Designing an antibody Fv against the RNA-binding protein KhpA

The binder covers a largely acidic surface of bacterial KhpA, made up of several strands, a glutamate-rich loop and neighboring helical segments.

Target sequence: MAVTDAVELIVKMLVKYPEDVGIQVNSFEPEEEDLSQLDISLQVHPDDRGRVIGRRGKTINALRTVIKAAAVKSQQRINIEVLDN

Starting Fv: VH: EVQLVESGAEVKKPGASVKVSCKASGYTFTRFLIHWVRQAPGQRLEWMGWIHVKYPYKKYSQKFQDRVTITRDTSASTAYMELSSLRSEDTAIYYCAREKRQEIIFSGKRYLQYEMYWGQGTLVTVSS VL: QSALTQPASVSGSPGQSITISCTGTSSDVGKFHGVSWFQQHPGKAPKLMLYDVSKRQSGVSSRFSGSKSGNTASLTISGLQAEDEADYYCSSLTASFRWVFGGGTKLTVL

Predicted complex (target, then binder):
């Protein structure tokens, strides 16, 4: 199960409009490291942004924590942001 | 729309340095690579290097690594290429190019979005 | 030294099909990002035509198609037109993330 599959699953479970969930992934592998860099950008329905971010960012930070922990096993560095729109 | 606007043409003497700028607009500057590619008159394209703007990782061509420096200024959305110890054979058009490689996941579908946009080119002439 | 070899020139008549080859000296052709093809008219910046071997950039005619077999990628232009006369470059990203161009192929439409 790829890390991006986990992100998609969790975000779809958090939102009212799972059919509007979009994920943009930019990956990069620096030559001198065996770790890949994944920049994950989440687009959700405007009414769902607050649900994904959570009060004081607690929900999005919990997502970041879980996904980053999973990414250590797969040798990936993770950045996650929620797009404005 | 994506635009890359390079600085104007330059005339230099052998031994000098040149710094070409590439101002980007129409996209999030920090997300993608900027390449520098040159083309001497009547000759092939030569890749010089790239920079990833956000994680300022760089890669230089082995041919140019001793003389080229690629930098960026994120507040100005501008990338720079500096070539030192110029020789007459460095006379060329210098291009910046933005490479976008992004996977999109939407409604259970996955596809690659790939784009390459080029600046207009900057002529650098090296003559004695 | 280029890792990608192209013929120096090819020619064809209007309406015909032509093929331009791009051969790697190692397995890096198409292994990491696939092969891209650029068209360049005199005095202009290159234009992306194909990426990932066979995928056309938006706005590129279906007359342009791509394929790969082993370490050789091919660009095919069908229904050749005068405006197709240009230089064509293949490119690929090496295992060490260096961008490599082929030597270019001048296409002449007779």
């Amino acid at each position: 199960m790829a890390v991006t599959d986990a992100v998609e699953l969790i975000v779809k479970m958090l939102v009212k409009y799972p059919e509007d969930v979009g994920i943009q992934v930019n990956s990069f592998e620096p030559e001198e490291e065996d770790l890949s860099q994944l920049d994950i950008s989440l687009q959700v329905h405007p009414d769902d942004r607050g649900r994904v971010i959570g009060r004081r960012g607690k929900t999005i930070n919990a997502l970041r924590t879980v996904i980053k922990a999973a990414a250590v096993k797969s040798q990936q560095r993770i950045n996650i942001e929620v797009l404005d729109n | 729309e994506v635009q890359l606007v390079e600085s104007g043409a330059e005339v230099k003497k052998p031994g000098a340095s040149v710094k070409v700028s590439c101002k980007a607009s129409g996209y999030t500057f920090t997300r993608f690579l900027i390449h520098w590619v040159r083309q001497a008159p009547g000759q092939r394209l030569e890749w010089m290097g790239w920079i990833h703007v956000k994680y300022p990782y760089k890669k230089y061509s082995q041919k140019f690594q001793d003389r080229v420096t690629i930098t960026r200024d994120t507040s100005a959305s501008t990338a720079y290429m500096e070539l030192s110890s110029l020789r007459s054979e460095d006379t060329a058009i210098y291009y910046c190019a933005r490479e976008k490689r992004q996977e999109i996941i939407f409604s259970g579908k996955r596809y690659l979005q790939y784009e390459m946009y080029w600046g207009q080119g900057t002529l650098v002439t090296v003559s004695s | 030294q280029s890792a990608l070899t192209q013929p120096a020139s090819v020619s064809g008549s209007p309406g015909q099909s032509i093929t331009i080859s791009c051969t790697g000296t190692s397995s890096d052709v198409g292994k990491f990002h696939g092969v891209s093809w650029f068209q360049q008219h005199p005095g202009k910046a290159p234009k992306l035509m194909l990426y990932d071997v066979s995928k056309r950039q938006s706005g590129v005619s279906s007359r342009f198609s791509g394929s790969k077999s082993g370490n050789t990628a091919s660009l095919t232009i069908s229904g050749l037109q005068a405006e197709d006369e240009a230089d064509y470059y293949c490119s690929s990203l090496t295992a060490s993330f260096r961008w490599v161009f082929g030597g270019g192929t001048k296409l002449t439409v007779l």

All structures here are computed, and the effects on binding are estimates that no experiment has checked. Binder residues are marked HC (heavy chain) or LC (light chain), and unmarked residues belong to the target. Numbering runs sequentially along each chain rather than following an antibody scheme. Each round edits the template, meaning the best design so far.

At the start, HC CDR-H3 pairs its backbone with target Ile23 and Val25, while HC CDR-H2 covers Phe28, Pro30, Gln37 and Asp39.

1. What happens with HC R31T in CDR-H1, plus HC Q102L and HC F106D in CDR-H3? Result: The combination is predicted to destabilize the complex greatly. In the template, HC Arg31 forms a salt bridge with Glu81, both it and HC Gln102 hydrogen-bond to Gln24, and HC Phe106 rests against Asp20 and Val21. The variant cannot be placed reliably. Lost polar bonds and a new negative charge near Asp20 are plausible causes.

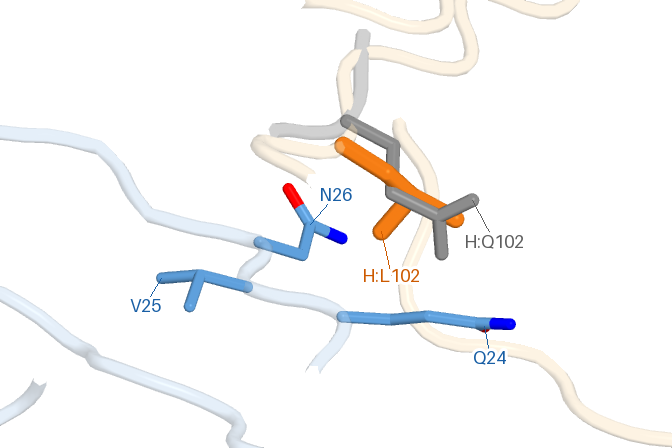
HC Q102L is shown near Gln24, Val25 and Asn26, with the old side chain gray, the new one orange and target residues blue. Dashes in these pictures mark polar contacts in a single prediction; only those that persist from model to model count as bonds in the text.

2. How do HC Y55K and HC Y57V in CDR-H2 fare with LC S96A in CDR-L3? Result: Severe destabilization is predicted. HC Tyr55 ordinarily contacts and hydrogen-bonds to Gln37 and Asp39, while HC Tyr57 covers Phe28 and Pro30 and bonds to Arg77. LC Ser96 has no lasting partner. No dependable binding mode emerges, possibly because two broad aromatic contacts disappear together.

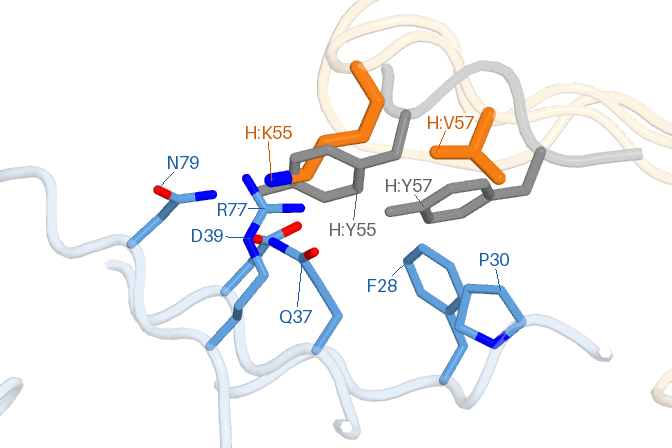
HC Y55K and HC Y57V appear with Phe28, Pro30, Gln37, Asp39 and Arg77.

3. What about HC H52I in CDR-H2, with HC E103W and HC G108Y in CDR-H3? Result: These edits are predicted to destabilize the complex strongly. Beforehand, HC His52 lies against Phe28, HC Glu103 pairs backbones with Val25, and HC Gly108 grazes Glu8 and Lys12. The added bulk may distort CDR-H3, but the variant's position is too uncertain to tell.

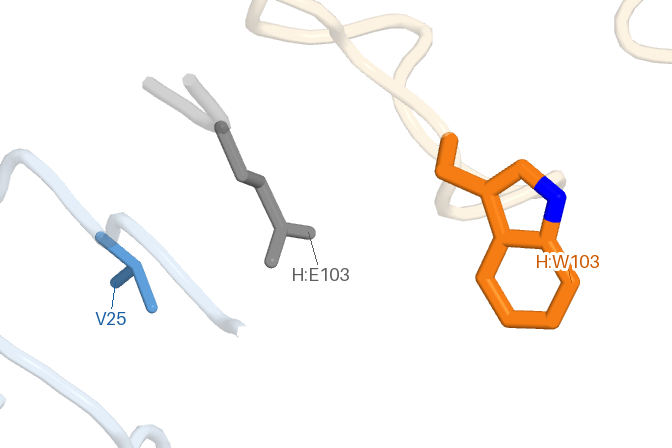
HC E103W is overlaid on the template's pose beside Val25.

4. What follows from HC Y55W together with the CDR-H3 edits HC S107E and HC R110K? Result: The complex is predicted to be far less stable, and the new contacts cannot be established. Tryptophan lacks the hydroxyl of HC Tyr55, the partner of Gln37 and Asp39, and lysine may not reproduce the salt bridge from HC Arg110 to Asp5. Glutamate could also be repelled where HC Ser107 brushes Glu19 and Val21.

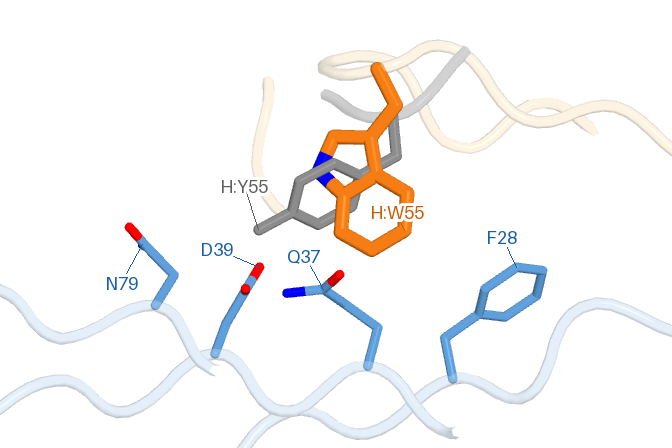
HC Y55W is superimposed on the template's pose near Phe28, Gln37, Asp39 and Asn79.

5. What does HC Y55G do alone? Result: It is predicted to destabilize the complex. Glycine keeps none of the tyrosine's packing or hydrogen bonds with Gln37 and Asp39. LC Phe97 picks up contacts with Ser27 and Phe28, which apparently do not compensate.

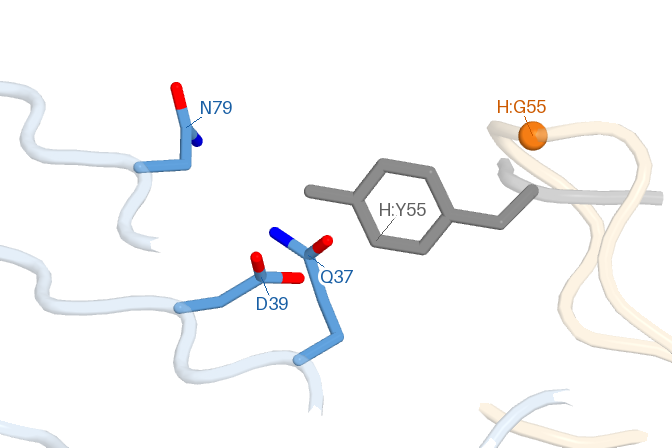
HC Y55G is shown with Gln37, Asp39 and Asn79.

6. How does the complex respond to HC R110Y? Result: The prediction is a large destabilization. Neutral tyrosine loses the Asp5 salt bridge and finds no steady partner. Packing also disappears between HC Gln102 and Asn26, HC Ile104 and Gln24, and HC Ile105 and Ile23, suggesting that the arginine anchors the loop. Gains elsewhere, including a salt bridge from LC Arg98 to Glu31, seem insufficient.

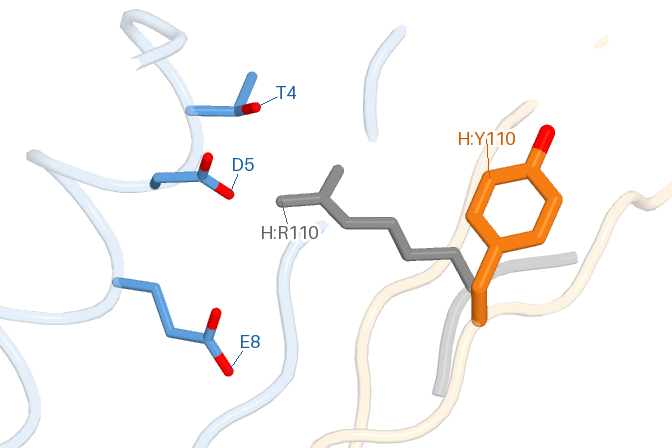
HC R110Y appears beside Thr4, Asp5 and Glu8.

7. What comes of HC F32L, HC W50F and HC E103Y, one in each heavy-chain CDR? Result: Together they are predicted to destabilize the complex severely. In the template, HC Phe32 only skims Asn26, HC Trp50 has no persistent target contact, and HC Glu103 meets Val25 through its backbone. The variant has no trustworthy placement, and these contacts do not explain why.

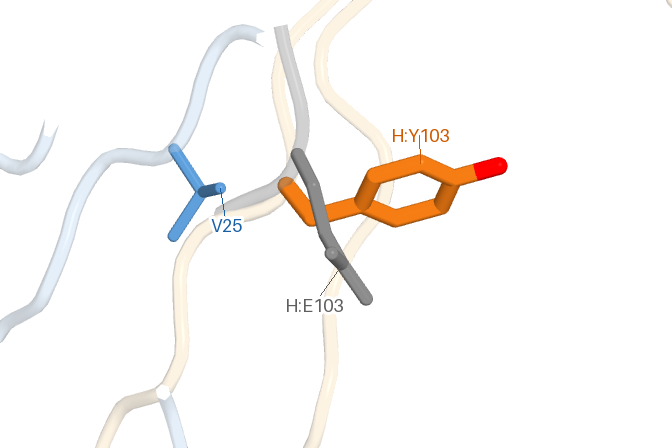
HC E103Y is drawn next to Val25.

8. What is the effect of HC F106A? Result: This edit is predicted to destabilize the complex. The phenyl ring lies against Asp20 and Val21, whereas alanine only just reaches Val21 and Gly22. The loss of buried surface probably accounts for the difference.

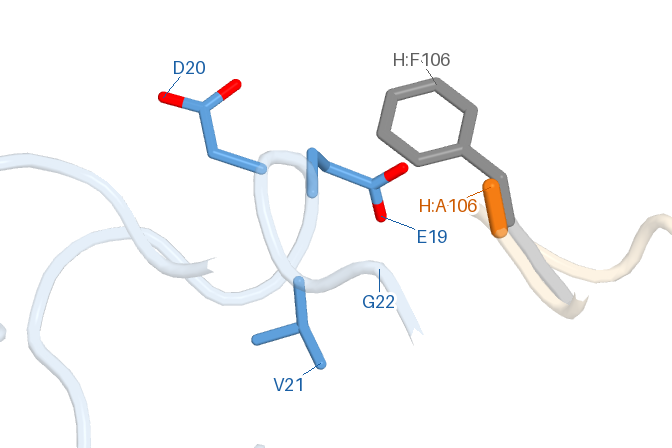
HC F106A is shown with Glu19, Asp20, Val21 and Gly22.

9. Where does HC R110G lead? Result: Strong destabilization is predicted, with no reliable docking arrangement. Glycine cannot bridge to Asp5 and may loosen the loop. Since bulky tyrosine also fares poorly here, arginine's charge and reach probably matter more than size alone.

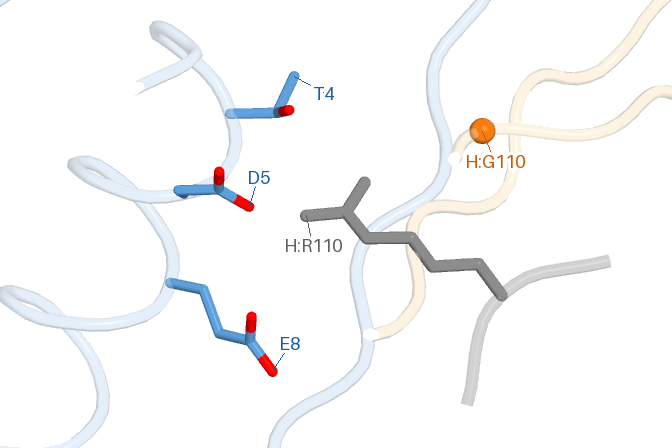
HC R110G is laid over the template's pose near Thr4, Asp5 and Glu8.

10. What if HC K54Y and HC Y55R in CDR-H2 accompany HC I104Q in CDR-H3? Result: The set is predicted to destabilize the complex. The Asp39 salt bridge passes from HC Lys54 to HC Arg55, while HC Tyr54 makes no lasting contact. HC Gln104 still touches Gln24. The hydrogen bonds from HC Tyr55 to Gln37 and from HC Tyr57 to Arg77 vanish, which may outweigh gains such as a backbone bond between HC Lys58 and Glu31.

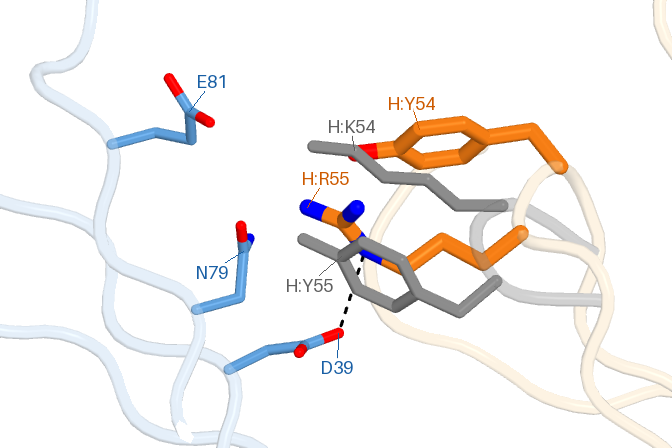
HC Y55R and HC K54Y appear near Asp39, Asn79 and Glu81, with the old binder overlaid on the new pose.

11. How does HC Q102K fare? Result: It is predicted to destabilize the complex greatly. HC Gln102 fits against Gln24 and Asn26, hydrogen-bonding to the former. Its amide can both donate and accept hydrogen bonds, whereas the longer lysine only donates. That may spoil the fit, although the variant's geometry remains uncertain.

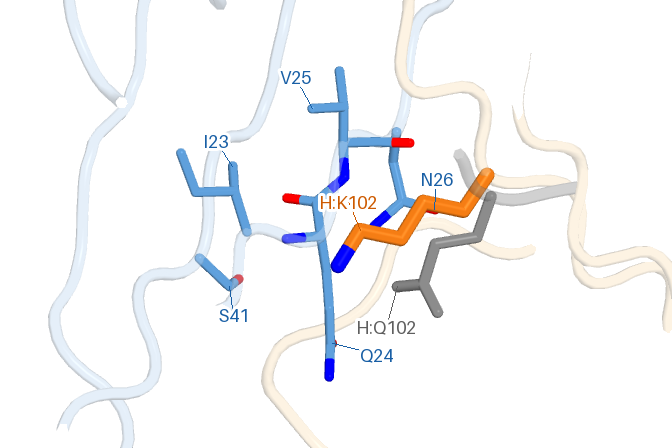
HC Q102K is overlaid on the template's pose among Ile23, Gln24, Val25, Asn26 and Ser41.

12. What does HC S107R do? Result: It is predicted to stabilize the complex, and this variant replaces the starting design as template. Serine makes only glancing contact with Glu19 and Val21. Arginine hydrogen-bonds to the Glu19 backbone and forms a salt bridge with Asp20, so its length and charge appear to suit this acidic patch.

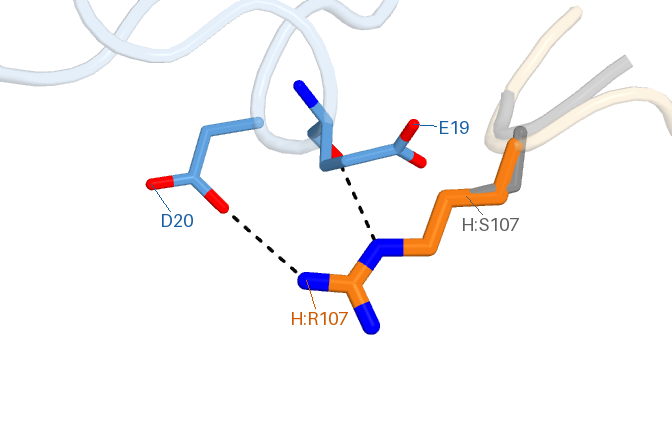
HC S107R is shown beside Glu19 and Asp20.

13. What happens when HC R31K joins LC H33K in CDR-L1 and LC F97Y in CDR-L3? Result: Stabilization is predicted, and all three enter the template. HC Lys31 keeps the hydrogen bond to Gln24 and adds one to Ser41. LC Tyr97 rests on Glu29 as phenylalanine does, and LC position 33 has no steady contact either way. The added bond or extra positive charge may help, but the contributions cannot be separated.

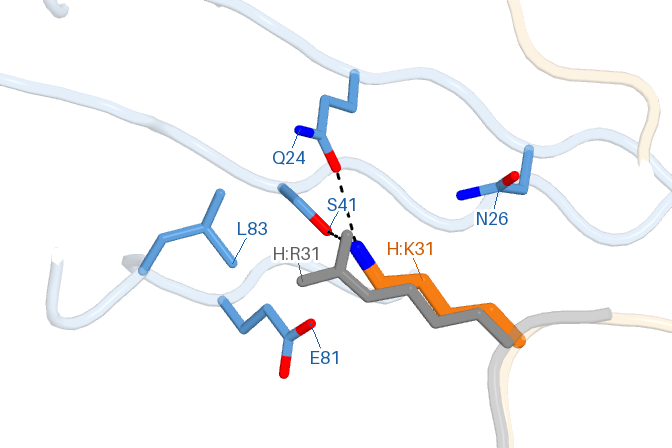
HC R31K appears with Gln24, Asn26, Ser41, Glu81 and Leu83.

14. What follows from HC Y111T in CDR-H3? Result: Predicted stability is essentially unchanged, and the edit is not kept. Neither side chain engages the target consistently. A hydrogen bond appears between LC Tyr97 and Glu29, without evident benefit.

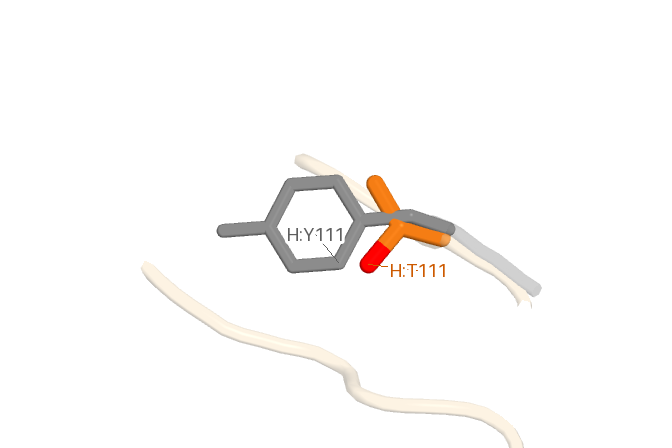
HC Y111T is shown with no target residue close enough to draw.

15. What about LC W99L in CDR-L3? Result: The edit is predicted to stabilize the complex and is carried forward. Neither tryptophan nor leucine holds a target contact, but HC Tyr57 gains a hydrogen bond to Glu33 and HC Lys59 a salt bridge with Glu32. The effect seems indirect: a smaller side chain may let HC CDR-H2 settle against the acidic loop.

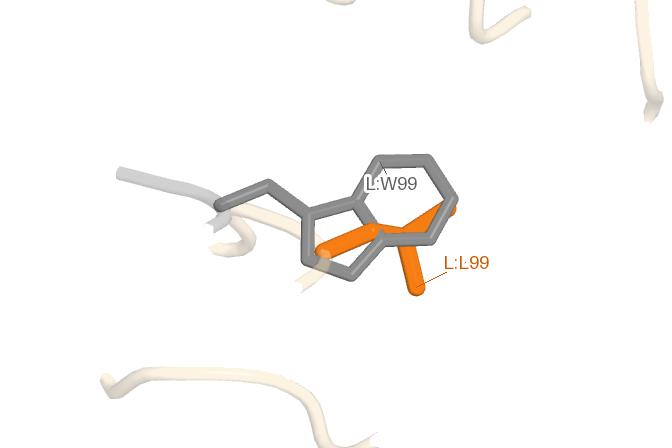
LC W99L is shown with no target residue within drawing range.

The best design carries HC R31K, HC S107R, LC H33K, LC F97Y and LC W99L. Its interface is modeled with confidence, and its complex is predicted to be far more stable than the starting one.

Final Fv: VH: EVQLVESGAEVKKPGASVKVSCKASGYTFTKFLIHWVRQAPGQRLEWMGWIHVKYPYKKYSQKFQDRVTITRDTSASTAYMELSSLRSEDTAIYYCAREKRQEIIFRGKRYLQYEMYWGQGTLVTVSS VL: QSALTQPASVSGSPGQSITISCTGTSSDVGKFKGVSWFQQHPGKAPKLMLYDVSKRQSGVSSRFSGSKSGNTASLTISGLQAEDEADYYCSSLTASYRLVFGGGTKLTVL

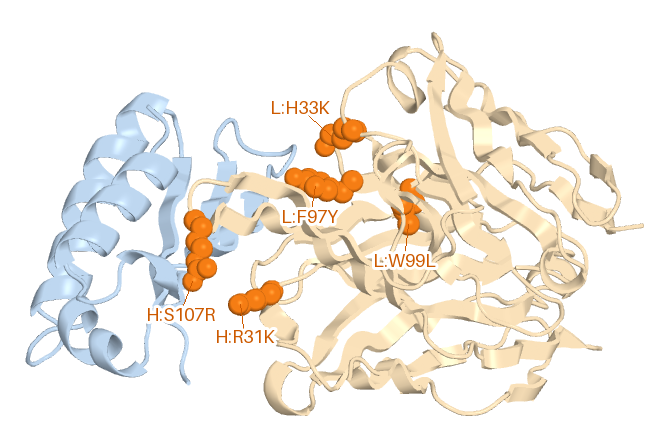
The whole final complex shows the target in pale blue and the binder in pale orange, with side chains that differ from the start as orange spheres.

What does KhpA want from a binder? The predictions favor positive side chains that reach particular acidic residues: HC Arg110 at Asp5, HC Arg107 at Asp20, HC Lys54 at Asp39, and HC Lys59 at Glu31 and Glu32. Along the target strand, they favor backbone pairing through HC Glu103 and HC Ile105, with the neutral amide of HC Gln102 bonding to Gln24 and Asn26.

Aromatic rings supply much of the modeled packing. HC Tyr55 covers Gln37 and Asp39, HC Phe106 covers Asp20 and Val21, and HC Trp50, HC His52, HC Tyr57 and LC Tyr97 gather around Phe28. Away from direct contact, leucine is preferred to tryptophan at LC position 99.

The predictions argue against stripping the rings from HC Tyr55 or HC Phe106, removing the charge of HC Arg110, or putting lysine at HC position 102. Even on this acidic surface, the expected value of a positive charge depends on where it sits.